Mutations in a helical minibinder against an Acinetobacter GGDEF domain-containing protein

The starting design was a 69-residue helical minibinder that lay against a largely helical face of a GGDEF domain-containing protein from Acinetobacter. All structures were computed models, and all binding outcomes were predicted from them rather than measured.

Target: MVSDKPGTVHQFQYDSLTQLPNRHYFYETLFKLYNGSTTSAAVLFLDINNFNQINNQFGHLIGDEILRDSSHCLIDILPEHAFVSRLGGDEFAVILTGSYTQAELENFCEKIHNCYAATFTYEQQQVSLNVSIGVALTEYAKTPENLIADVDRAMLKAKRDKIKWYISPQSNIDFLTSLNGGDSYC

Starting design: EDLIDLLFEFVADMDDESLLEFLKSMLKELEDAIDDDDDGPEVREFIDFISFYIFMLYRRLRRRRERRR

This is the structural model for those sequences.
Amino acid sequence: MVSDKPGTVHQFQYDSLTQLPNRHYFYETLFKLYNGSTTSAAVLFLDINNFNQINNQFGHLIGDEILRDSSHCLIDILPEHAFVSRLGGDEFAVILTGSYTQAELENFCEKIHNCYAATFTYEQQQVSLNVSIGVALTEYAKTPENLIADVDRAMLKAKRDKIKWYISPQSNIDFLTSLNGGDSYC
Amino acid sequence: EDLIDLLFEFVADMDDESLLEFLKSMLKELEDAIDDDDDGPEVREFIDFISFYIFMLYRRLRRRRERRR
């Protein structure tokens, strides 16, 4: 009954702690969006601030429970078509296929923030998580490498500026090209 | 498609340094072999994926350095 066909070995695509798609599955999924699909998407990187301090204070077993609980919350609050993945450690990534307004993207980010802000209780102590969220749109980046650079920079900006999220703008080159196209030109 | 799946099966247990060295060596060999104009788009796609994977490994290694204090 067991098939030798490649499609039967999906366990290499999942994170053993959270059962989410792992980093390899995320890389493949994003690459394939660029290589064969015309579907637009928003990509989000999530990084739990001070997660090392949580592990130091509560131990890695509690840290692992926090990661599992947060992954369940992410799946619950995001649309069914969302591709939710764990890249390793405290870093998560989400792919939302489709076209979204800025207001819709901000609403997703707020839901994610609230997911992590949910209180985790350990020995009568409450722990609230804080995440930094970067967002980038595939339609603003010609290659998956450029998209990763955009979302990475957005996430790091959110972390540095201590804001909940940052949505990467169209590149400076793309922005200048758009102005020459007759939009809000001065 | 099938090439990417086979790659994951082969490299599933490699650490980041071994994987980076393996992918860089594979990319060089594939690029040397594909200079023919007649190579199929599936092979070019696989080369582009390997390049992206290497990019993501460099990102991962950079992130690990930045997180150590």

The binder's third helix supplied most of the interface. Its F49, F52, Y53, F55 and M56 covered a patch around target Y27, F31 and I148, and arginines further along reached target D47, D90, E91 and D152. The first helix rested against target F12, H24 and E28, while D16 in the second formed a salt bridge with target R23.

The first mutant changed F to L at position 52 and ranked far worse than the start. Binder F52 had contacted target Y27, F31, P144, E145 and I148. The mutant could not be placed reliably on the target, so its contacts were unknown, but leucine was probably too small to span this patch.

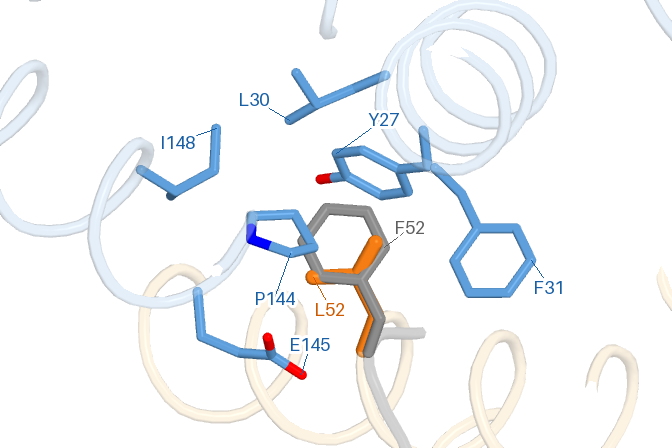
F to L at position 52 near target Y27, F31 and I148, with the old side chain gray, the new one orange and target residues blue. Dashes in these pictures mark polar contacts in a single prediction; the discussion ignores those that don't recur across predictions.

With R to H at position 60, predicted affinity rose. In the third helix, binder R60 had hydrogen-bonded to the backbone of target L87 but lay against the similarly charged target R23. Histidine lost the hydrogen bond and still touched R23. Being mostly neutral, it probably relieved the repulsion. This mutant became the running best.

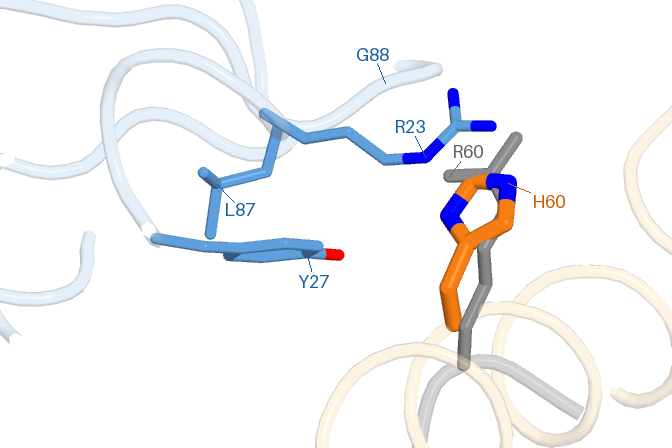
R to H at position 60, with target R23, Y27 and L87.

Changing D to Q at position 5, in the first helix, left the ranking about level. Aspartate had sat near the negative charge of target E28, whereas glutamine only grazed target V9 and Q13. Removing this pairing of like charges brought no evident benefit, and D5 stayed.

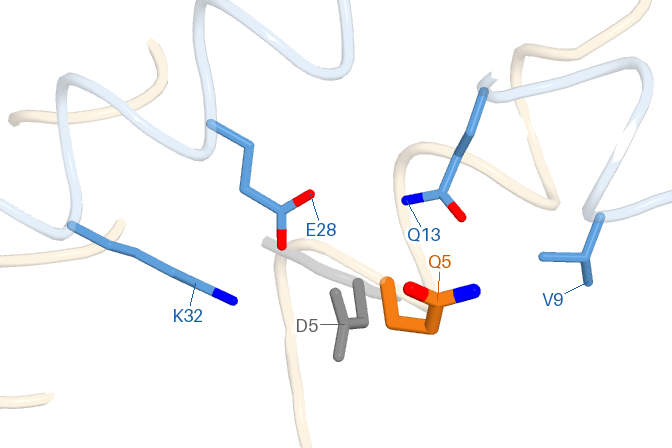
D to Q at position 5, with target V9, Q13 and E28.

The mutant with R to H at position 59 scored far below the running best. Binder R59 had rested against target F45 and formed salt bridges with target E91 and D152. Histidine reached only D152, through a hydrogen bond, and binder R63 switched its salt bridge from target D47 to D152. A short, mostly neutral side chain seemed poorly suited to this acidic site.

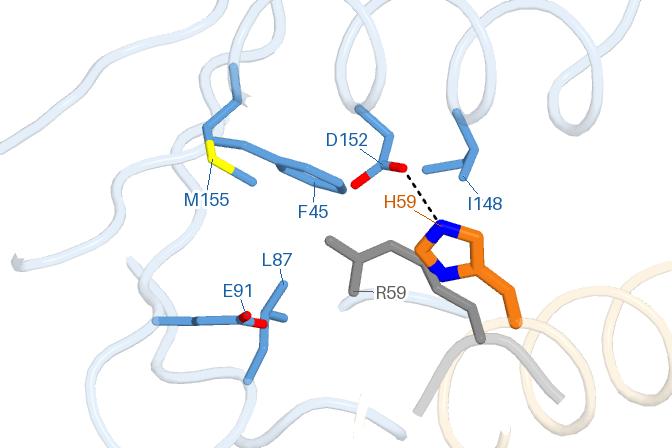
R to H at position 59, with target F45, E91 and D152.

Mutation of F to L at position 8 was predicted to improve binding. In the first helix, phenylalanine had touched target F12, H24 and E28, and leucine retained F12 and E28. Binder I4 gained a contact with target K32, and salt bridges formed from binder D5 to K32 and from binder R67 to target E91. The smaller side chain may have let the helix settle more favorably. L8 joined H60 in the running best.

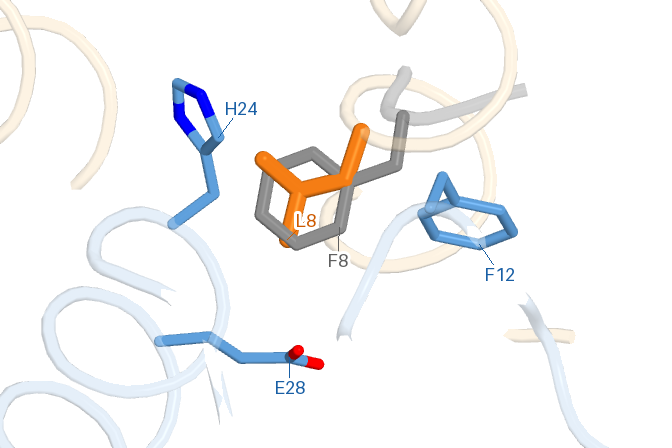
F to L at position 8, with target F12, H24 and E28.

Predicted affinity held about steady with Y to F at position 53. The ring still lay against target H24 and Y27, although the hydrogen bond to H24 disappeared with the hydroxyl. That bond seemed dispensable, or was offset by new contacts from binder L8 to target H24 and from binder R67 to target D90. Y53 was retained.

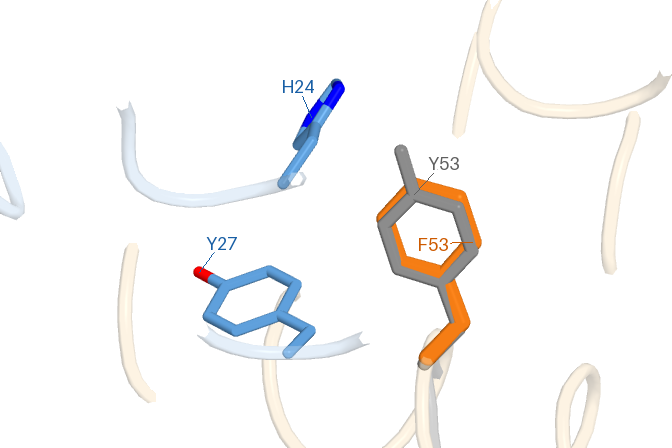
Y to F at position 53, with target H24 and Y27.

Changing R to M at position 59 ranked worse than the running best. Methionine touched target I148 and D152 but could form neither of arginine's salt bridges, and binder R63 again traded target D47 for D152. Together with the histidine result, this suggested that the site favored a positive charge on a long side chain.

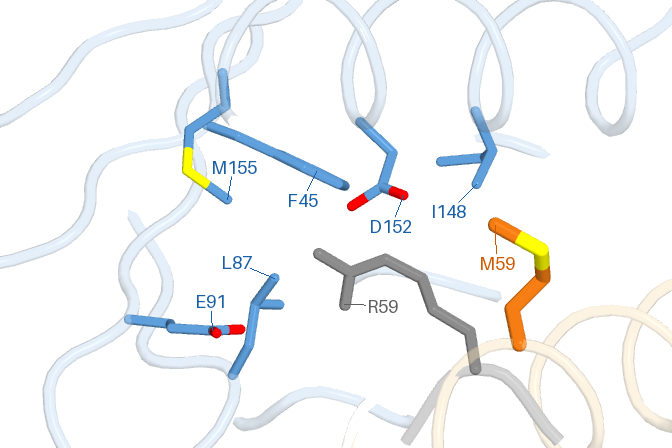
R to M at position 59, with target E91, I148 and D152.

The mutation of D to Q at position 5 recurred, now alongside L8, and scored about level with the running best. Glutamine contacted target F12, giving up both the salt bridge to target K32 and the proximity to target E28. These effects may have cancelled, and the mutation was not kept.

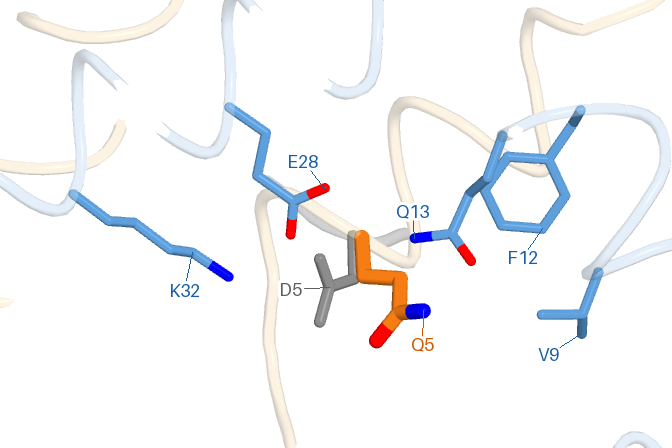
D to Q at position 5, with target F12, E28 and K32.

With Y to I at position 53, predicted affinity fell sharply. Isoleucine still touched target Y27 but lost all contact with target H24, and binder I4 parted from target K32. Since phenylalanine had been tolerated without the hydrogen bond, the likely cause was the exchange of a flat aromatic ring for a shorter, branched side chain.

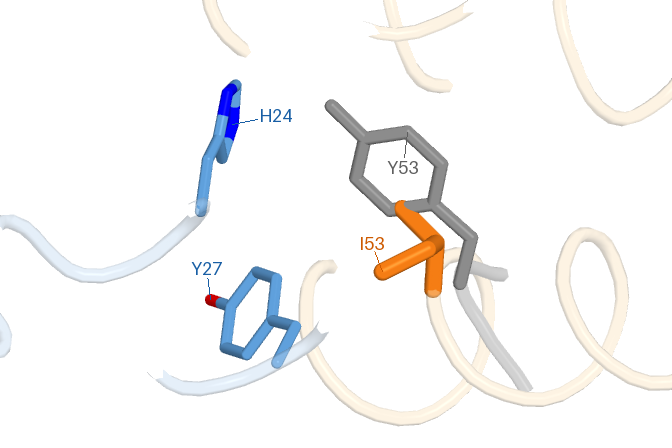
Y to I at position 53, with target H24 and Y27.

Mutating A to S at position 12 made little difference to the ranking. Both small side chains met target F12 from the first helix, and the added hydroxyl found no new partner. Alanine remained.

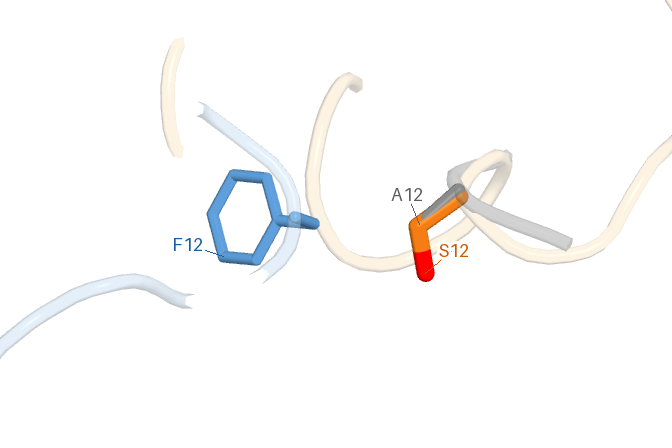
A to S at binder position 12, with target F12.

The mutant with E to M at position 1 ranked on a par with the running best and was set aside. Neither residue, at the binder's N terminus, made a lasting contact with the target.

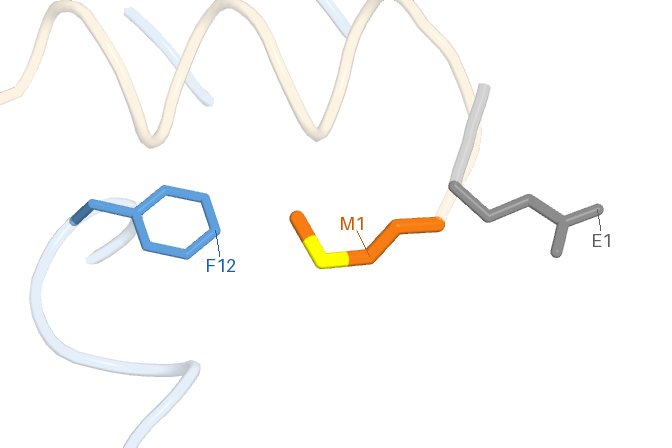
E to M at position 1, with target F12.

Mutation of F to W at position 49 was predicted to impair binding. In the running best, binder F49 lay against target E28 and F31. Tryptophan kept both and added target Y27, so the contacts did not explain the decline. The larger ring may have fitted less comfortably.

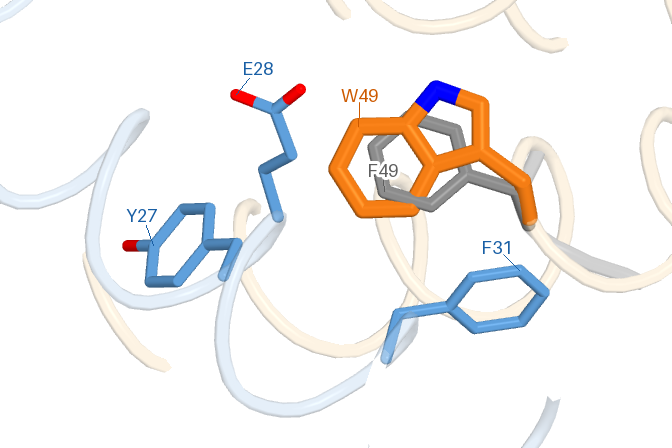
F to W at position 49, with target Y27, E28 and F31.

Changing L to T at position 57 left predicted affinity essentially unchanged. Although this position belonged to the third helix, neither side chain consistently engaged the target. L57 stayed.

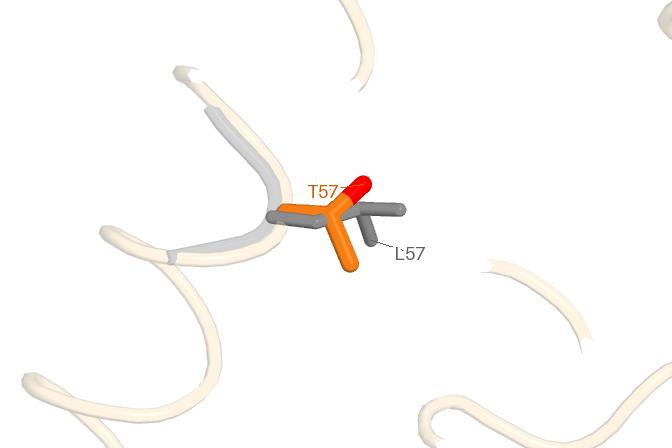
L to T at position 57, with no target residue close enough to be drawn.

The mutant with F to L at position 55 ranked far worse. Binder F55 had touched target E145 and I148, whereas leucine reached only E145. Binder I4 also lost target K32, and new contacts elsewhere, including a hydrogen bond from binder H60 to target Y27, did not compensate. The ring's nonpolar contact with I148 was probably important.

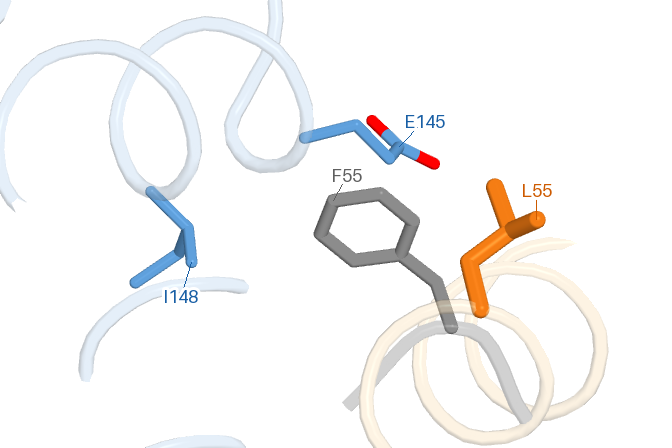
F to L at position 55, with target E145 and I148.

With F to Y at position 49, the design scored below the running best. Tyrosine kept the contacts with target E28 and F31, but binder I4 no longer touched target K32. Both tyrosine and tryptophan added bulk and a polar group, which suggested that this site tolerated one or both poorly.

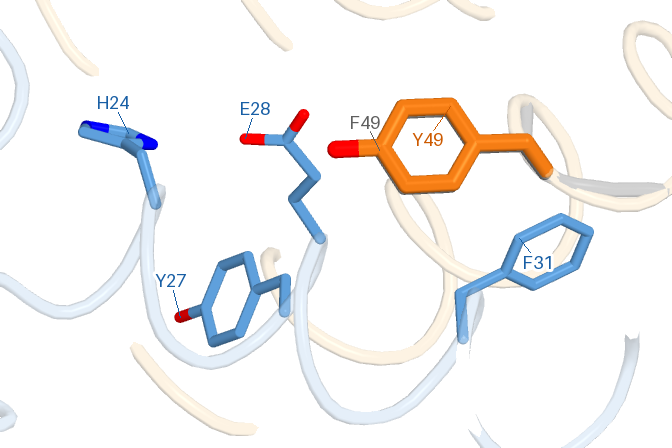
F to Y at position 49, with target Y27, E28 and F31.

The best design overall carried R to H at position 60 and F to L at position 8. It ranked far better than the start, and its interface was predicted with confidence.

Final design: EDLIDLLLEFVADMDDESLLEFLKSMLKELEDAIDDDDDGPEVREFIDFISFYIFMLYRHLRRRRERRR

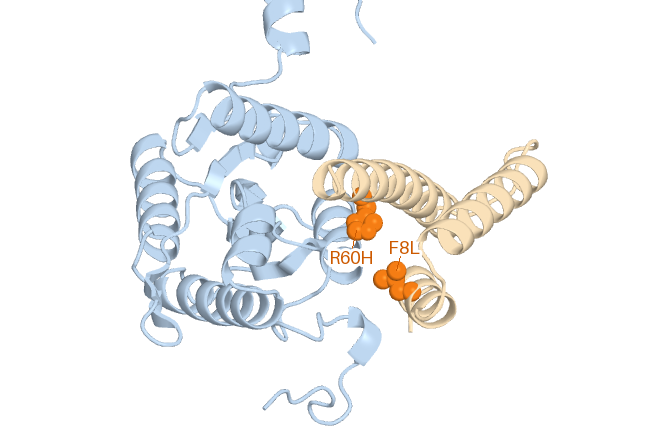
The final complex, with the target pale blue, the binder pale orange and the changed side chains L8 and H60 as orange spheres.

The predictions favored an aromatic face on the binder's third helix, set against target H24, Y27, F31 and I148: phenylalanine at positions 49, 52 and 55, and tyrosine or phenylalanine at 53. They also favored arginine at 59, paired with target E91 and D152, histidine over arginine at 60, beside target R23, and leucine over phenylalanine at 8. Binder positions 1, 5, 12 and 57 tolerated the substitutions tried. The changes to avoid, on these predictions, were smaller aliphatic side chains at 52, 53 or 55, larger or more polar rings at 49, and loss of the long, positively charged side chain at 59.